Scientist: How does a binder grip a surface crowded with arginine and lysine, where hydrophobic side chains lie among the positive charges? That is the problem at this mostly helical site on a group II intron maturase-specific domain-containing protein from Myxococcaceae.

The target sequence is: MTGTWYPNTSPRRKKVTEVLRRVRHVLRDNRALAVQAAVGEVHALMRGWVNYFRWANSYQALDGVKHHVELKVRRFAAKRAKRGGFGWKRWSKDVVYGRWGLFGDYRVKYSAVLKAGLPPSGTITPVR

The starting 64-residue minibinder is: HSYEEKQQELRDMKEDIEDGRENYNEEKEKIPRMSAKDAKEYRKKLKNLERFLQQLEKDYKELQ

Computed backbone of the complex, before any changes:
């Protein structure tokens, strides 16, 4: 039988859920460290994960992962400061990606083959 | 992993989804104060965020 739908996962979606789980574990395991030090561990994880996926043709997944990892880091810091929310006013992107050093280079590498397959609306914007 | 570890992962996934939904609502509430041009761009952002959250919710339900 062909065409059987597997329940709700693609390899790419499962990879996203897996890396988010690893980010949660890194933050939990480093909860006693200063925010900058814990973010350094998240940086190392995300640099490796993004480097593996740089050859992928999945802009939406990378953008979503970047945003959600930033949310987790901001919530981690906000909870330590005994604040609700995500600290958008308290910590600018320069603080998060600069001073704390969160990994931000999610640029997708292009090749002639991959570029030919990109959807017209899939513009990839480098963020560092 | 044990049953207890799986249940903890499910709770953690749900918290991630709830955090994303909280942020979604924050961003959505900014729209009434925007120009029509800015609101159009923001709705694109919200649509992408919601799609990402729907993928996480799908994985959560699959793991249950």
């Amino acid at each position: 039988m062909t065409g059987t739908w597997y329940p709700n996962t693609s390899p790419r979606r499962k990879k996203v859920t897996e890396v988010l789980r690893r980010v949660r574990h890194v933050l939990r395991d480093n909860r006693a460290l200063a925010v900058q030090a814990a973010v350094g561990e998240v940086h190392a994880l995300m640099r490796g994960w993004v480097n593996y996926f740089r050859w992928a043709n999945s802009y939406q997944a990378l953008d979503g992962v970047k945003h959600h990892v930033e949310l987790k880091v901001r919530r981690f810091a906000a909870k330590r400061a005994k604040r609700g929310g995500f600290g958008w006013k308290r910590w600018s992107k320069d603080v998060v990606y600069g001073r704390w050093g969160l990994f931000g280079d999610y640029r997708v590498k292009y090749s002639a083959v991959l570029k030919a397959g990109l959807p017209p609306s899939g513009t990839i914007t480098p963020v560092r | 992993h044990s049953y207890e570890e799986k249940q903890q992962e499910l709770r953690d996934m749900k918290e991630d989804i709830e955090d994303g939904r909280e942020n979604y609502n924050e961003e959505k509430e900014k729209i009434p104060r925007m120009s029509a041009k800015d609101a159009k761009e923001y709705r694109k952002k919200l649509k992408n965020l919601e799609r990402f959250l729907q993928q996480l919710e799908k994985d959560y339900k699959e793991l249950q």

Colleague: It meets the site with two helices, the first offering mostly acidic side chains, the second a mix of hydrophobic and polar ones. Every structure and outcome here comes from computation, not an assay. Each round makes one binder mutation in the best design so far, the reference.

Scientist: Consider Q55K, in helix 2. Does it raise, lower, or preserve binding?

Colleague: It lowers predicted binding. Gln55 rests against the target's Arg13, whereas lysine only grazes target Ala61. In helix 1, the binder also loses some contacts with target Arg24 and Lys72. An added positive charge is probably unwelcome beside Arg13. We keep glutamine.

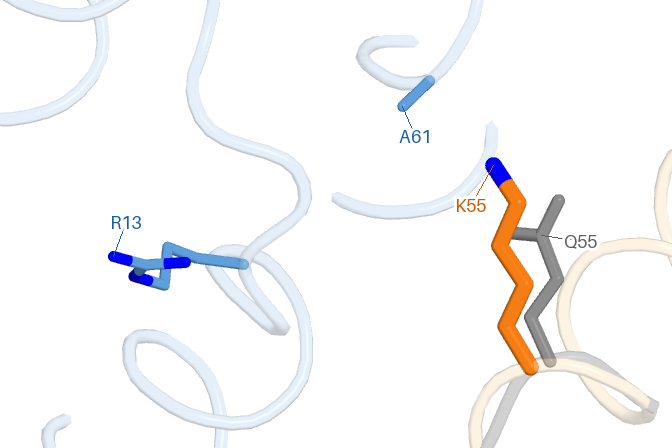
Q55K with target Arg13 and Ala61, showing the old side chain in gray, the new in orange and target residues in blue. In every panel, a dashed line is a polar contact in that particular model; the description keeps to bonds found in a majority of the models.

Scientist: I only have budget for variants that improve binding. Does E62S qualify?

Colleague: It doesn't; predicted binding is flat. Glu62, near the end of helix 2, forms a salt bridge with target Arg13, and serine makes no lasting contact. That bridge appears dispensable, but the reference stays.

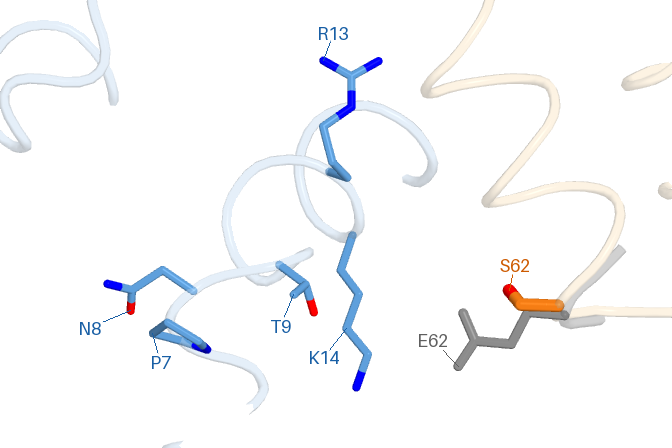
E62S with target Asn8, Thr9, Arg13 and Lys14.

Scientist: If we make D12P, in helix 1, do we lose affinity?

Colleague: Yes, predicted affinity falls sharply. Asp12 lies against target Arg24 and pairs with target Arg28. With proline, the binder cannot be placed reliably. Proline removes the charge and lacks the backbone NH that a helix uses for hydrogen bonding, so either could be responsible.

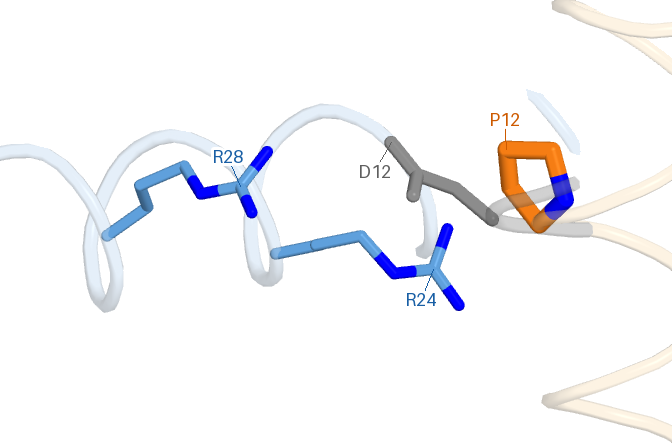
D12P with target Arg24 and Arg28.

Scientist: Can you tell me whether E15V improves or worsens binding?

Colleague: Neither; it looks neutral in the prediction, so Glu15 stays in helix 1. Valine gives up its salt bridge to target Lys79, while binder Asp12 gains one to target Arg24. The same helix 1 contacts disappear as with Q55K, which suggests those losses alone don't explain that earlier drop.

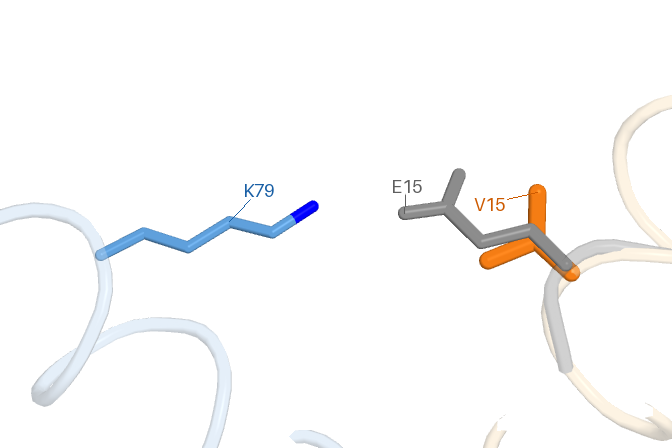
E15V with target Lys79.

Scientist: Take L56A, in helix 2. Does binding rise, fall or hold?

Colleague: It is predicted to fall a long way. Leu56 sits against target Leu20 and His68, and the alanine variant finds no dependable binding arrangement. A methyl group is probably too small to fill that hydrophobic space.

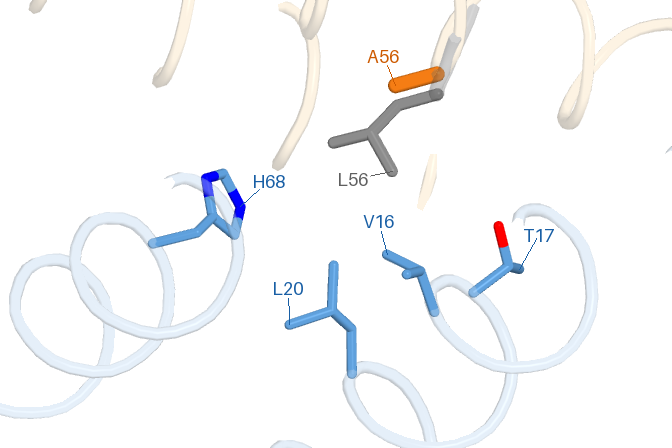
L56A laid onto the earlier pose, with target Val16, Thr17, Leu20 and His68.

Scientist: Would E9Q, in helix 1, earn a place in my budget?

Colleague: It wouldn't; computed binding goes down. Glu9 leans on target Arg21 and forms a salt bridge with target Arg24, while glutamine just brushes target Thr17 and Arg21. Binder Asp12 switches its bridge from target Arg28 to Arg21, and the bridge to target Lys79 disappears. Since glutamine is about the size of glutamate, the missing charge is the likely cause.

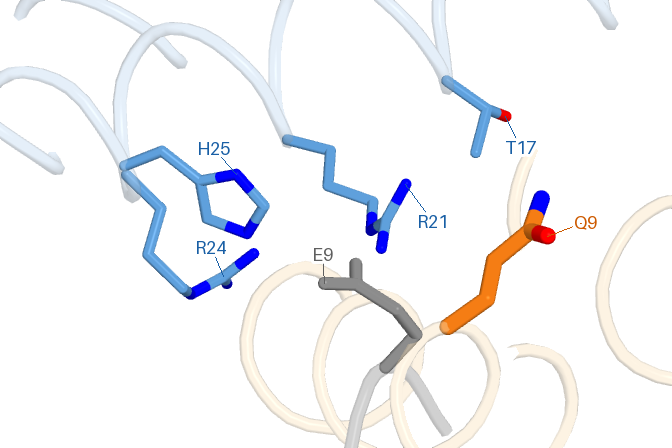
E9Q with target Thr17, Arg21, Arg24 and His25.

Scientist: Does F52N cost us affinity?

Colleague: Yes, modelled affinity drops steeply. From helix 2, Phe52 nestles among target Val16, Leu20, Gly64, Val65 and His68. With asparagine, the binder's placement becomes uncertain. A small polar amide presumably cannot replace a broad ring on this largely nonpolar patch.

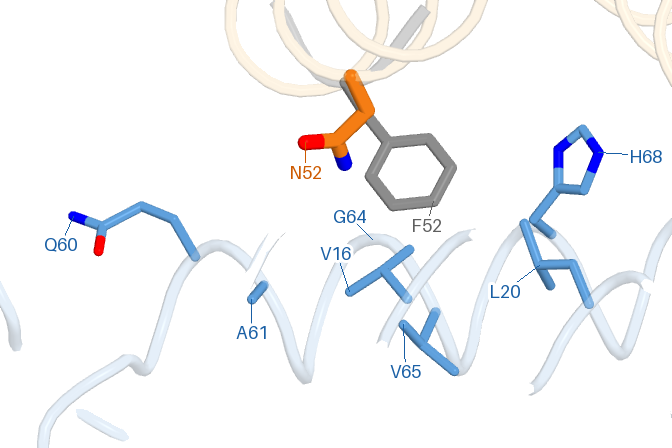
F52N laid onto the earlier pose, with target Val16, Leu20, Gly64, Val65 and His68.

Scientist: Does D59L, also in helix 2, improve or worsen binding?

Colleague: It greatly worsens predicted binding. Asp59 lies against target Arg13, pairs with its charge and hydrogen-bonds to target Thr17. Leucine can make neither polar interaction, which may be why no trustworthy complex emerges. The starting design remains the reference.

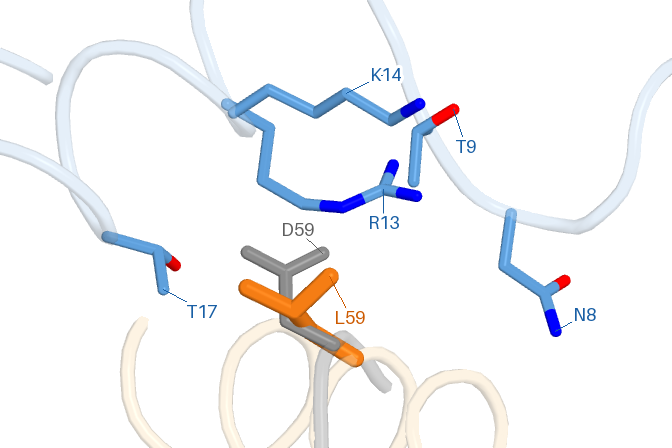
D59L laid onto the earlier pose, with target Arg13, Lys14 and Thr17.

Scientist: Consider E9D. Does it raise, lower, or preserve binding?

Colleague: It raises predicted binding and becomes the reference. Glutamate bridged to target Arg24; the shorter aspartate stays against target Arg21, bridges to it instead, and hydrogen-bonds to target His25. Taken with E9Q, this suggests that both charge and reach matter. Binder Asp12 loses its contacts even as the design improves, hinting that proline's problem there was the backbone.

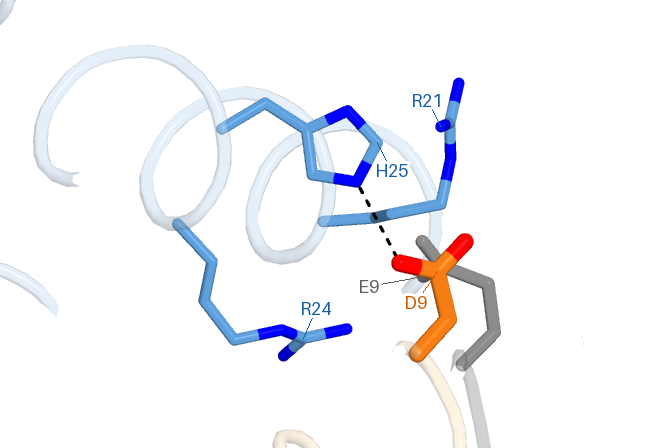
E9D with target Arg21, Arg24 and His25.

Scientist: If I pay only for improvements, does L49Y qualify?

Colleague: It qualifies; predicted binding goes up, and the reference now carries E9D and L49Y. Leu49, in helix 2, touches target His67. Tyrosine keeps that contact and also meets target His68, hydrogen-bonding to it. Binder Asp16 gains a hydrogen bond to that same histidine, and binder Asn48 one to the backbone of target Gln60, though binder Glu26 loses its bond to target Trp88. A ring with a polar tip seems well suited to these histidines.

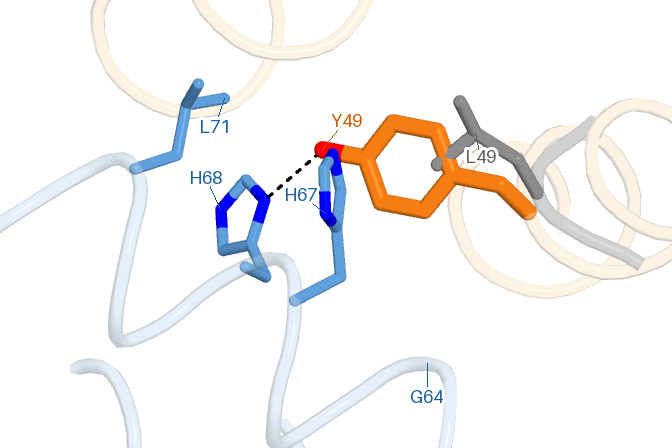
L49Y with target Gly64, His67, His68 and Leu71.

Scientist: If we make E22Q in this round, do we lose affinity?

Colleague: No, predicted affinity is kept, and the reference stands. Glu22, in helix 1, bridges to target Arg75 and lies against target Phe86. Glutamine retains only the ring contact, and binder Asp19 also loses its bridge to that arginine. Packing may matter more than charge here.

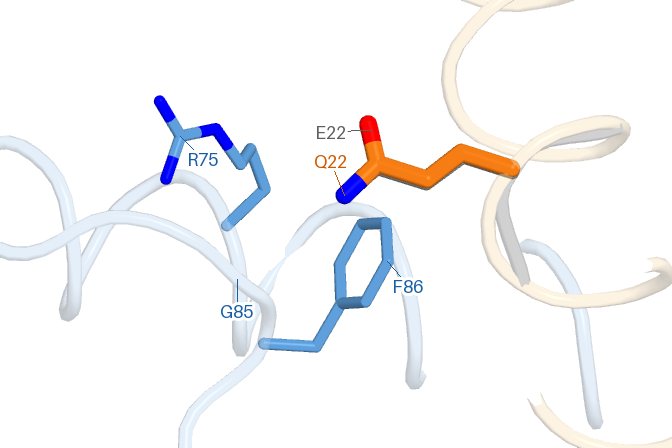
E22Q with target Arg75, Gly85 and Phe86.

Scientist: Can you tell me whether E15A helps or hurts?

Colleague: Neither; computed binding is about the same. Like valine, alanine drops the bridge to target Lys79 and finds no steady partner. Both substitutions suggest that this ion pair adds little, perhaps because water competes for the charges. We keep glutamate.

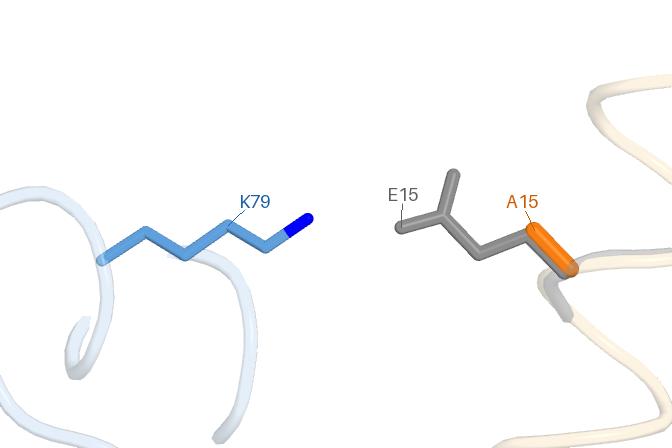
E15A with target Lys79.

Scientist: What about Q55S? Is binding raised, lowered or preserved?

Colleague: Preserved, in the prediction, so the reference is unchanged. Serine still touches target Arg13, as glutamine does. A smaller neutral residue is therefore tolerated, which fits the idea that lysine's charge was the trouble.

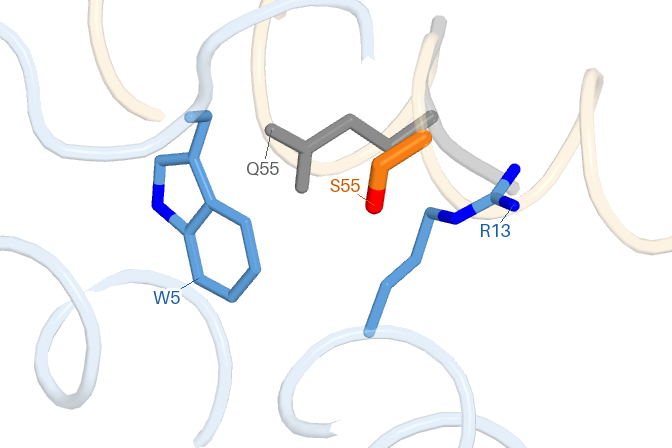
Q55S with target Trp5 and Arg13.

Scientist: Is N48T, in helix 2, worth my budget?

Colleague: It isn't; predicted binding goes down. Asn48 contacts target Gln60 and hydrogen-bonds to its backbone. Threonine keeps the contact but loses the bond, probably because its shorter, branched side chain cannot reach. Asparagine stays.

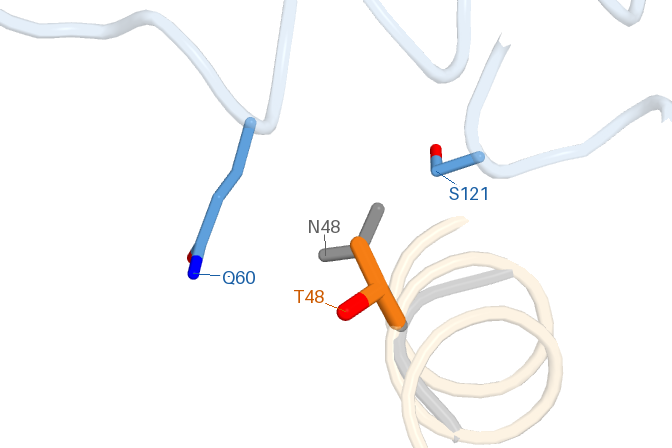
N48T, with the old binder laid onto the new pose, beside target Gln60 and Ser121.

Scientist: Would we give up affinity with K47A?

Colleague: No, affinity is expected to hold. Neither lysine nor alanine at this helix 2 position has a persistent contact with the target, so the interface has little to gain or lose. The mutation is not carried forward.

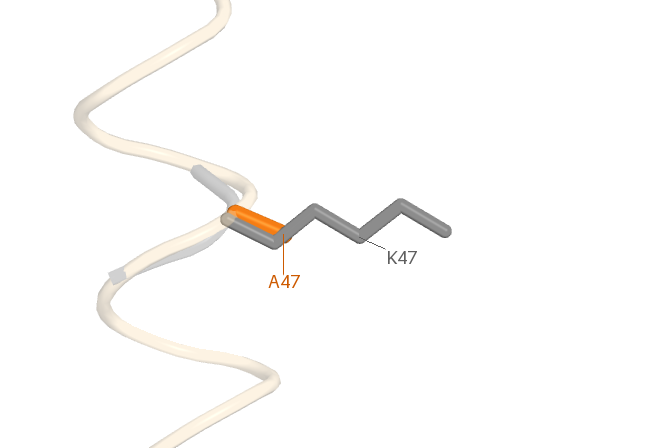
K47A, with no target residue close enough to draw.

Scientist: Does E62D improve or worsen binding?

Colleague: Neither; it is predicted to be neutral, and Glu62 stays. Aspartate keeps the charge but loses the bridge to target Arg13. As with serine, the loss seems harmless, perhaps because binder Asp59 already pairs with that arginine.

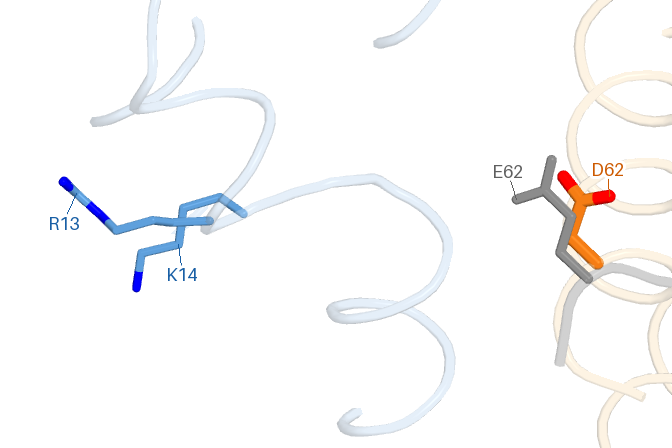
E62D with target Arg13 and Lys14.

Scientist: Which design comes out best overall?

Colleague: The one carrying E9D and L49Y. Its predicted binding is far better than the starting design's, and its interface is modelled with confidence.

Its sequence is: HSYEEKQQDLRDMKEDIEDGRENYNEEKEKIPRMSAKDAKEYRKKLKNYERFLQQLEKDYKELQ

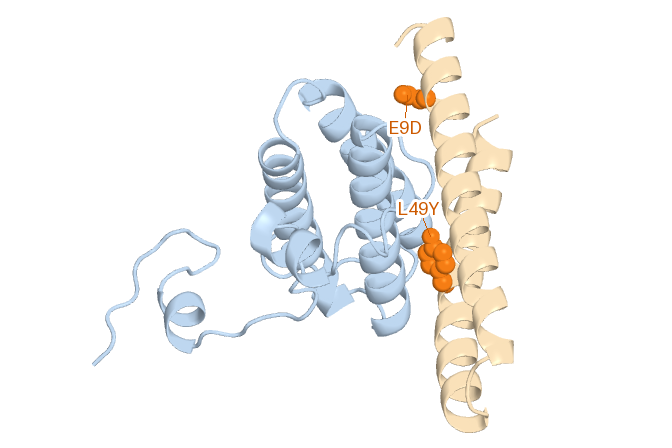
The whole final complex, with the target pale blue, the binder pale orange and the side chains changed by E9D and L49Y as orange spheres.

Scientist: So what does this target want from a binder?

Colleague: The predictions favor bulky hydrophobic contacts flanked by well-placed polar groups. On the binder's helix 2, that means Phe52 and Leu56 covering the patch around target Val16, Leu20 and His68, and a tyrosine at 49 meeting target His67 and His68. On either side, they favor an asparagine at 48 for the backbone of target Gln60, and an aspartate at 59 for target Arg13 and Thr17.

On helix 1, they favor a short acid at 9, whose remaining contact in the final complex is the hydrogen bond to target His25. Binder Asp16 bridges to target Arg24 and Lys72, and binder Asn23 hydrogen-bonds to target His67, but no mutation tests either. The salt bridges from binder positions 15, 22 and 62 each look dispensable, though they are only removed one at a time.

The predictions argue against proline at binder position 12, a positive charge at 55, small replacements at 52 or 56, losing the amide at 48, and removing the acid at 9 or 59. Even on so positive a surface, an acid's value appears to depend on exactly where it reaches.